User: What surface of Escherichia coli YobA does this minibinder cover?

Target: HAHLTHQYPAANAQVTAAPQAITLNFSEGVETGFSGAKITGPKNENIKTLPAKRNEQDQKQLIVPLADSLKPGTYTVDWHVVSVDGHKTKGHYTFSVK

Starting binder: QKEIFTLKGNPDSNFAKAIVSLAEKNGFEVEVEELDADYLEYYEQIKSQMKKLIRKLRKRGAKEDADALFRLKQRMVKIFEENEFEEVKQ

Modelled complex:
Amino acid sequence: HAHLTHQYPAANAQVTAAPQAITLNFSEGVETGFSGAKITGPKNENIKTLPAKRNEQDQKQLIVPLADSLKPGTYTVDWHVVSVDGHKTKGHYTFSVK
Amino acid sequence: QKEIFTLKGNPDSNFAKAIVSLAEKNGFEVEVEELDADYLEYYEQIKSQMKKLIRKLRKRGAKEDADALFRLKQRMVKIFEENEFEEVKQ
Repeated sequence: HAHLTHQYPAANAQVTAAPQAITLNFSEGVETGFSGAKITGPKNENIKTLPAKRNEQDQKQLIVPLADSLKPGTYTVDWHVVSVDGHKTKGHYTFSVK
Repeated sequence: QKEIFTLKGNPDSNFAKAIVSLAEKNGFEVEVEELDADYLEYYEQIKSQMKKLIRKLRKRGAKEDADALFRLKQRMVKIFEENEFEEVKQ
């Protein structure tokens, strides 16, 4: 099973610069077509993302580009991943933009 | 002039790459349309594209490539139909 090993922004982190992408690192290689993240903003709004991609130099990192700059507030990330071995896992965490 | 095969999906996906590779090997020009959709819609699109390409490959006599893609499709279906996403707790 793939599990989230670390992410940027980190869970419960408060960042001062709005990130251009969410990155999710897993214990196993990921299948991008079935993997992704839904990001909910501080007003419960859906945050628009671009198609997820796998880091060319790290098959275990999923990159979820953001369409727009994030405003200050707390964001919820609901992620789901399919590992290359076919296992399916999901989870969630939050981070904040100052 | 090559026949065009249109792929709707995420071009970074290993399943999409396999479709592109087999289509190009067999004389198709592949046009990719990025799909802004959830994983369920993505799954249905990729399954449909595999089915279409398998049929076209068999019609052209590319039996080995069609069979390889069919086996890949079966593996993908098994992955998608096996258990729901399991919640991970920290």

Reply: It covers the target's loops around Phe34 and Arg54, and the strands bearing Trp79 and Lys88. All structures and outcomes here are computed predictions, not measurements.

User: Does changing the binder's tyrosine 42 to arginine loosen its hold?

Reply: No, the predicted hold is about the same, so tyrosine stays. In helix 2, the ring lies against the target's Gly33 and Phe34. Arginine instead hydrogen-bonds to the Gly33 backbone, apparently an even trade.

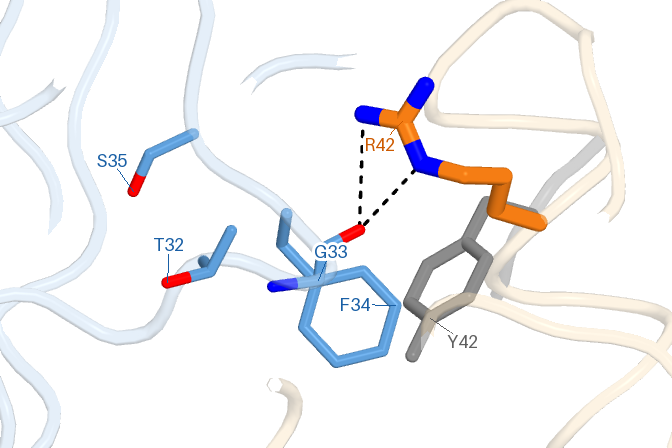
Tyrosine 42 (gray) to arginine (orange), with target Gly33 and Phe34 in blue. In every panel, a dashed line is a polar contact in that particular model; a bond that most other predictions lack is treated as absent in the text.

User: Is asparagine 10 to serine expected to raise or lower affinity?

Reply: Neither is expected, so asparagine stays. This loop position loses its hydrogen bond to the target's Ala52 backbone, suggesting that the bond is dispensable.

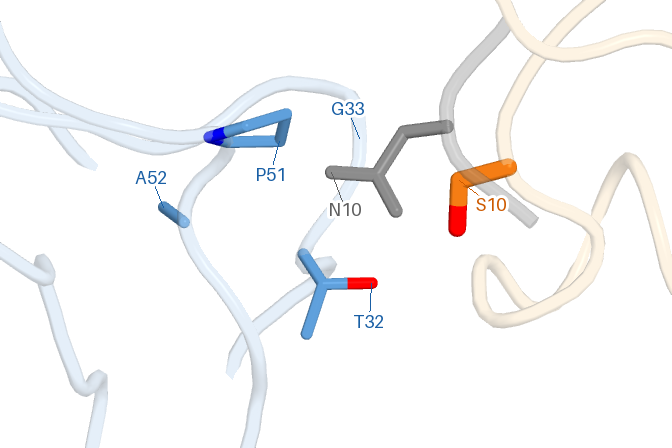
Asparagine 10 to serine, with target Pro51 and Ala52.

User: Say whether tyrosine 43 to phenylalanine hurts or helps binding.

Reply: It is predicted to help slightly, and is carried forward. Either ring packs from helix 2 against the target's Phe34; shedding the hydroxyl may suit that nonpolar contact.

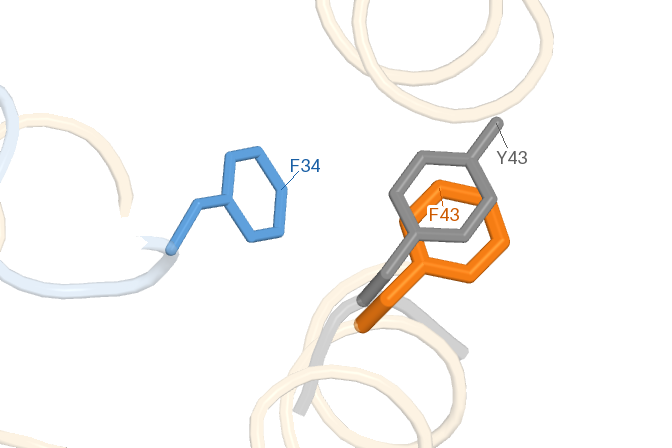
Tyrosine 43 to phenylalanine, with target Phe34.

User: Is it a downgrade to combine asparagine 10 to isoleucine, asparagine 14 to histidine, tyrosine 39 to serine and tyrosine 42 to asparagine?

Reply: Yes, a predicted downgrade from the best design so far. The asparagines bonded to the target's Ala52, Glu31 and Arg54, and both tyrosines covered its Phe34. Losing two rings may matter, but the variant cannot be placed reliably, so its contacts are unknown.

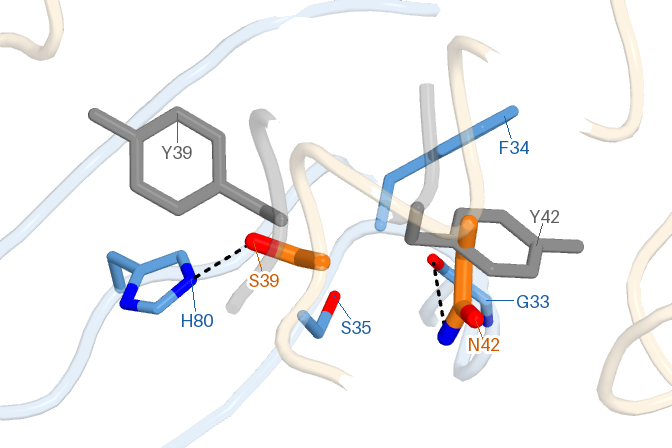
Tyrosine 39 to serine and tyrosine 42 to asparagine, with target Phe34 and His80.

User: How would asparagine 14 to aspartate, glutamate 34 to tyrosine, tyrosine 42 to arginine and asparagine 83 to glycine change the interaction?

Reply: They are predicted to strengthen it, and all four are kept. In helix 1, Asp14 turns a hydrogen bond with the target's Arg54 into a salt bridge, despite the like charge of target Glu31 nearby. The binder's loop residue Tyr34 rests on target Pro51, which glutamate only grazed. Arg42 again bonds to target Gly33, and Gly83 preserves a backbone bond to target Lys88. The salt bridge and ring packing are plausible causes, though neither is isolated.

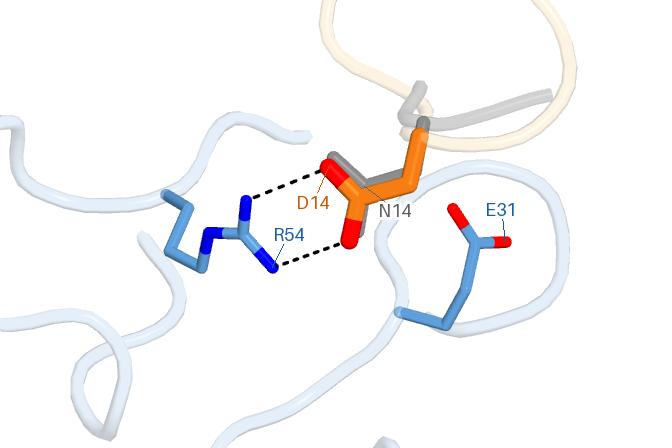
Asparagine 14 to aspartate, with target Glu31 and Arg54.

User: Would isoleucine 4 to lysine, aspartate 14 to asparagine, tyrosine 34 to glutamate and phenylalanine 43 to tyrosine destabilise the complex?

Reply: Yes, the modelled complex is greatly destabilised. The salt bridge to target Arg54 and the packing against target Pro51 disappear, while the hydroxyl returns at binder position 43. Position 4, in the binder's first strand, makes no lasting target contact either way.

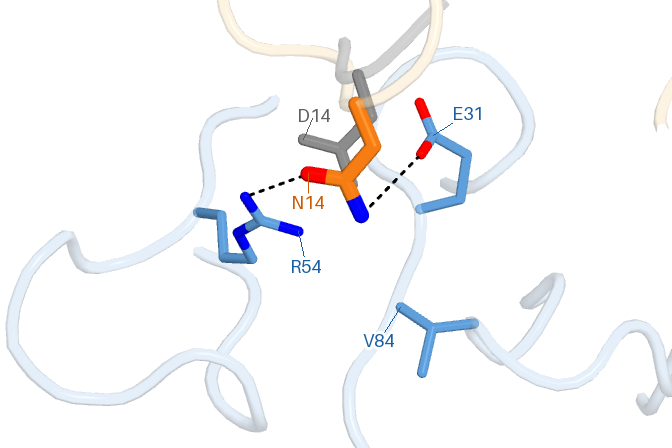
Aspartate 14 to asparagine, with target Glu31 and Arg54.

User: Does glutamate 87 to glutamine reduce the hold?

Reply: No, the predicted hold is essentially unaffected, and glutamate stays. This tail residue still lies against the target's Lys90 but loses its hydrogen bond to target His92. The binder's Gln90 picks one up there, perhaps compensating.

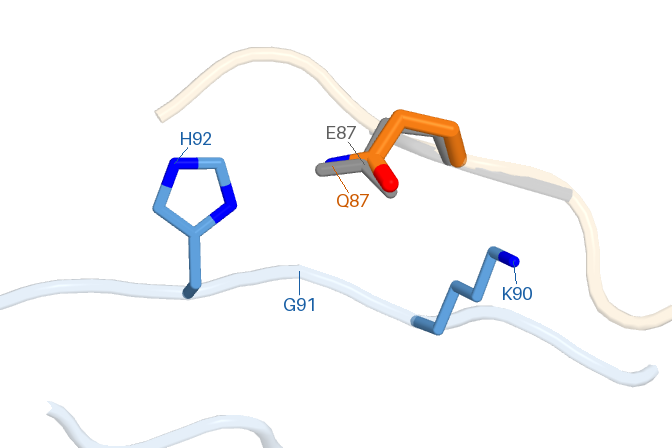
Glutamate 87 to glutamine, with target Lys90 and His92.

User: Should serine 13 to proline, phenylalanine 80 to valine and glutamate 84 to glutamine enhance or reduce affinity?

Reply: They are expected to reduce it sharply. Ser13 bonded to the target's Glu31 and Thr32, Phe80 in helix 3 covered target Phe34, and Glu84 only brushed target Lys88. Proline lacks serine's hydrogen-bond donors and valine has less reach than phenylalanine, but without a dependable structure these explanations are tentative.

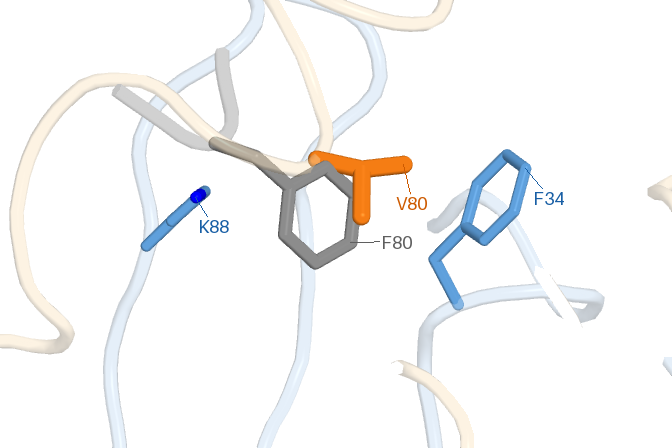
Phenylalanine 80 to valine, with target Phe34 and Lys88.

User: Does isoleucine 79 to tyrosine hurt or help?

Reply: Neither, by prediction, so isoleucine stays. It packs from helix 3 against the target's Gly86 and Lys88, which tyrosine only skims. New packing by the binder's Tyr39 against target Val82 and Lys88 may offset that.

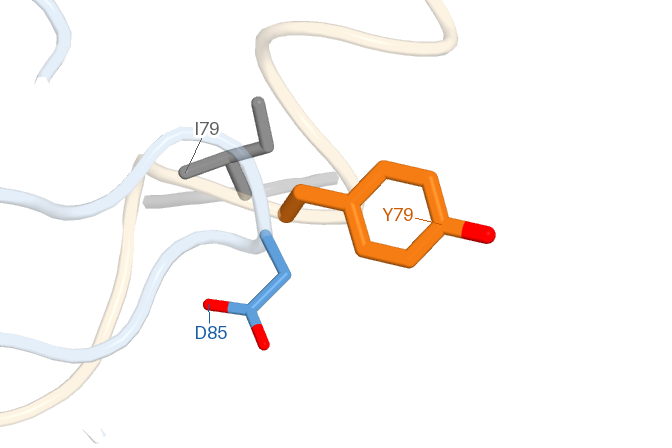
Isoleucine 79 to tyrosine, with target Asp85 and the old binder overlaid on the new pose.

User: Should phenylalanine 85 to tyrosine, glutamate 86 to aspartate and valine 88 to tyrosine count as a downgrade?

Reply: Yes, this step is a computed downgrade. The binder's tail keeps its backbone pairing with the target's Lys88 and Lys90, Asp86 retains the bond to target His1, and Tyr88 reaches target Leu4. However, Tyr85 gives up packing against target Val81 and Val82 while bonding to the Phe34 backbone, possibly a poor exchange.

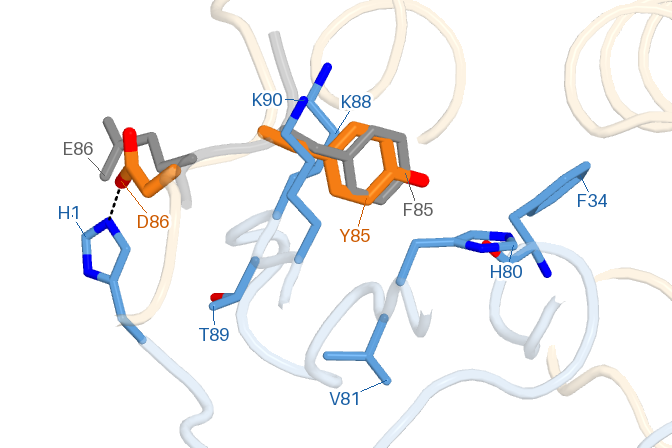
Phenylalanine 85 to tyrosine and glutamate 86 to aspartate, with target His1, Phe34 and Lys88.

User: How would glutamate 33 to lysine, arginine 42 to phenylalanine, phenylalanine 43 to tyrosine and isoleucine 46 to leucine alter the interaction?

Reply: They are predicted to weaken it. Phe42 replaces the bond to the target's Gly33 with packing, and Tyr43 still meets target Phe34, but binder positions 46 and 80 lose touch with that ring. Position 33 has no stable target contact. Disturbed packing around Phe34 may be responsible.

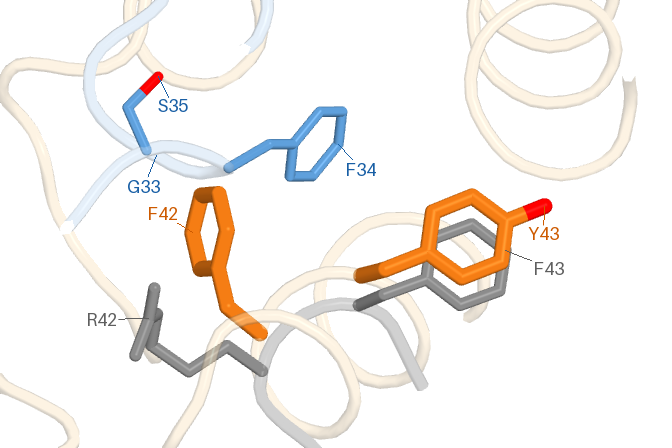
Arginine 42 to phenylalanine and phenylalanine 43 to tyrosine, with target Gly33 and Phe34.

User: Would you expect leucine 7 to isoleucine, aspartate 14 to asparagine, tyrosine 34 to glutamate and glycine 83 to asparagine to destabilise the complex?

Reply: Yes, lower stability is expected. Position 7 has no regular target contact, and position 83 keeps its backbone bond. Again the salt bridge to target Arg54 goes and contact with target Pro51 fades, suggesting that at least one matters.

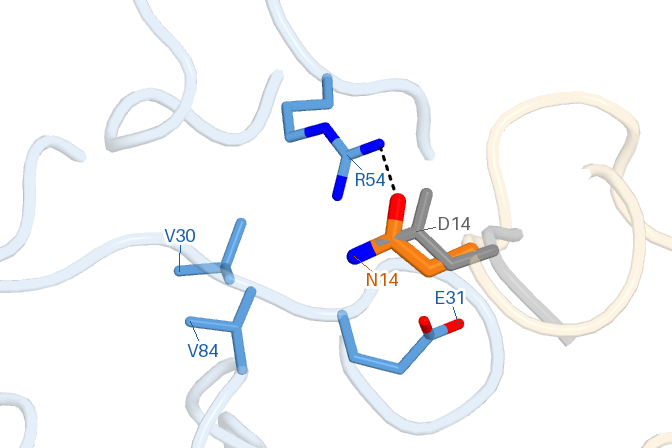
Aspartate 14 to asparagine, with target Glu31 and Arg54.

User: Does phenylalanine 43 to tyrosine alone loosen the hold?

Reply: Yes, the predicted hold is reduced. Tyrosine still meets the target's Phe34, but the binder's Tyr39 and Phe80 no longer do. One hydroxyl seems enough to unsettle this aromatic cluster.

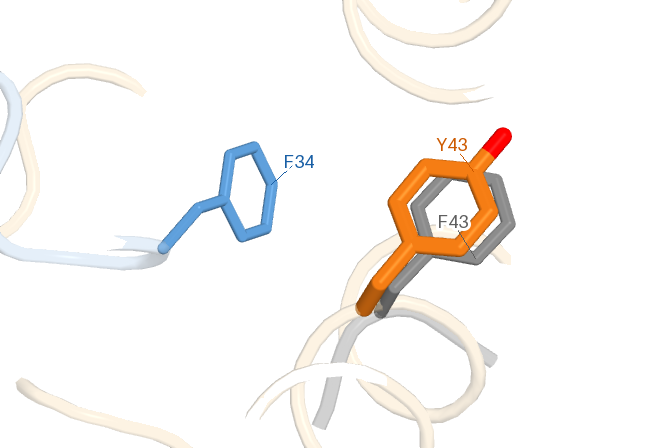
Phenylalanine 43 to tyrosine, with target Phe34.

User: Are phenylalanine 15 to aspartate, isoleucine 46 to tyrosine and valine 88 to asparagine affinity-enhancing or affinity-reducing?

Reply: They are expected to be reducing. Phe15 in helix 1 lay against the target's Glu31 and Phe34; aspartate loses that packing and brings a like charge near Glu31, a plausible penalty. Tyr46 meets target Phe34, while Asn88 keeps valine's contacts but sets a polar group against target Trp79.

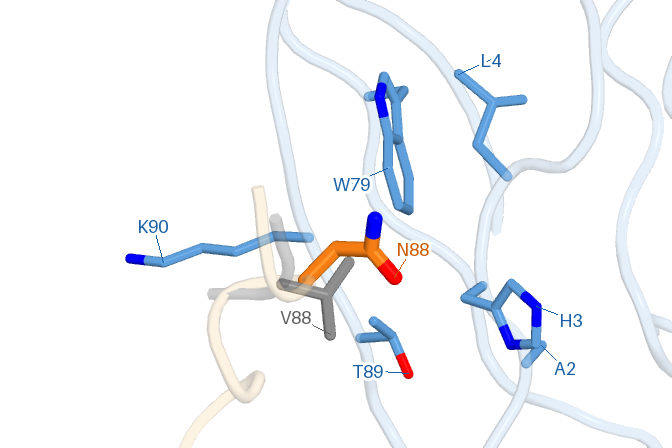
Valine 88 to asparagine, with target His3, Trp79 and Thr89.

User: Say whether isoleucine 46 to serine, methionine 76 to leucine and glutamate 82 to serine hurt or help.

Reply: They help predicted binding, giving a new best design so far. Ser46 in helix 2 sits against the target's Phe34, which isoleucine hardly reached, and Leu76 in helix 3 maintains methionine's contact with it. Ser82 bonds to target Lys88 through its side chain, where glutamate used its backbone. Shorter side chains may allow a closer fit, but no single substitution can be credited.

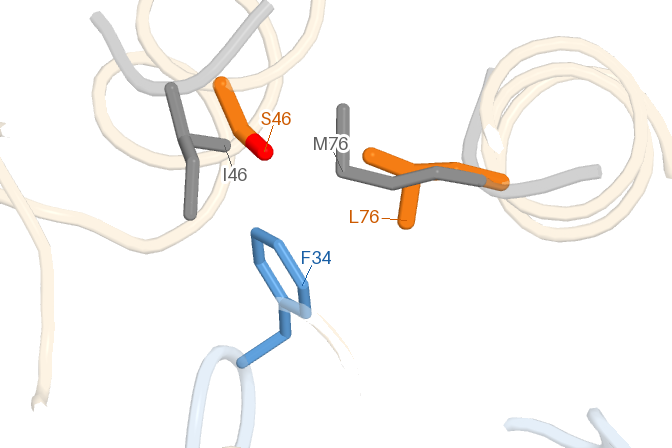
Methionine 76 to leucine and isoleucine 46 to serine, with target Phe34.

User: Is phenylalanine 15 to tyrosine, with arginine 42 to glutamine and lysine 73 to leucine, a downgrade?

Reply: Yes, a large predicted downgrade. Tyr15 shifts from the target's Glu31 toward Gly33, and Gln42 loses arginine's contact with target Phe34. Position 73 makes no consistent target contact. The binder's Asp12 also lets go of target Thr32 and Lys53, suggesting a displaced loop.

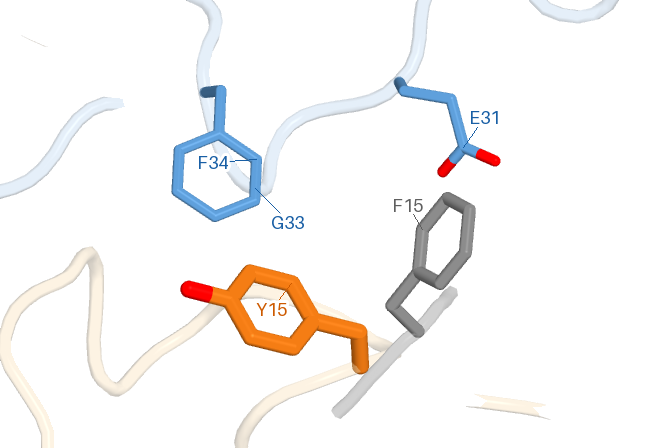
Phenylalanine 15 to tyrosine, with target Glu31, Gly33 and Phe34.

User: Which design is best overall?

Reply: It is this one: QKEIFTLKGNPDSDFAKAIVSLAEKNGFEVEVEYLDADYLERFEQSKSQMKKLIRKLRKRGAKEDADALFRLKQRLVKIFESGEFEEVKQ

It carries Asp14, Tyr34, Arg42, Phe43, Ser46, Leu76, Ser82 and Gly83. Its predicted binding is far better than the starting binder's, with moderate confidence in the interface.

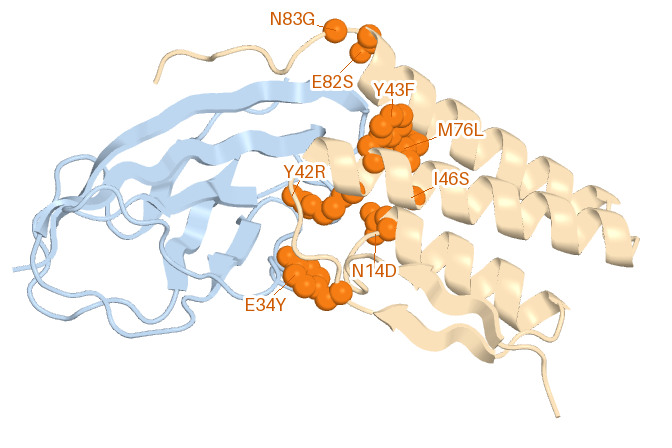
The final complex, with the target pale blue, the binder pale orange and substituted side chains as orange spheres.

User: What does this target want from a binder?

Reply: The predictions favor a largely nonpolar cradle for the target's Phe34, built from the binder's Phe15, Phe43, Leu76 and Phe80, with a small Ser46 alongside and arginine or tyrosine at 42. Along the target's loops, they favor hydrogen bonds from binder Asp12 and Ser13, plus two features only tested together: an acid at 14 facing target Arg54 and a ring at 34 on target Pro51. The favored tail pairs its backbone with target Lys88 and Lys90 and packs through nonpolar Phe85 and Val88.

The clearest thing to avoid is a hydroxyl on the binder's ring at 43. Less certainly, since these came in combinations, the predictions disfavor aspartate or tyrosine at 15, proline at 13, amides at 42, valine at 80, and tyrosine at 85 or 88.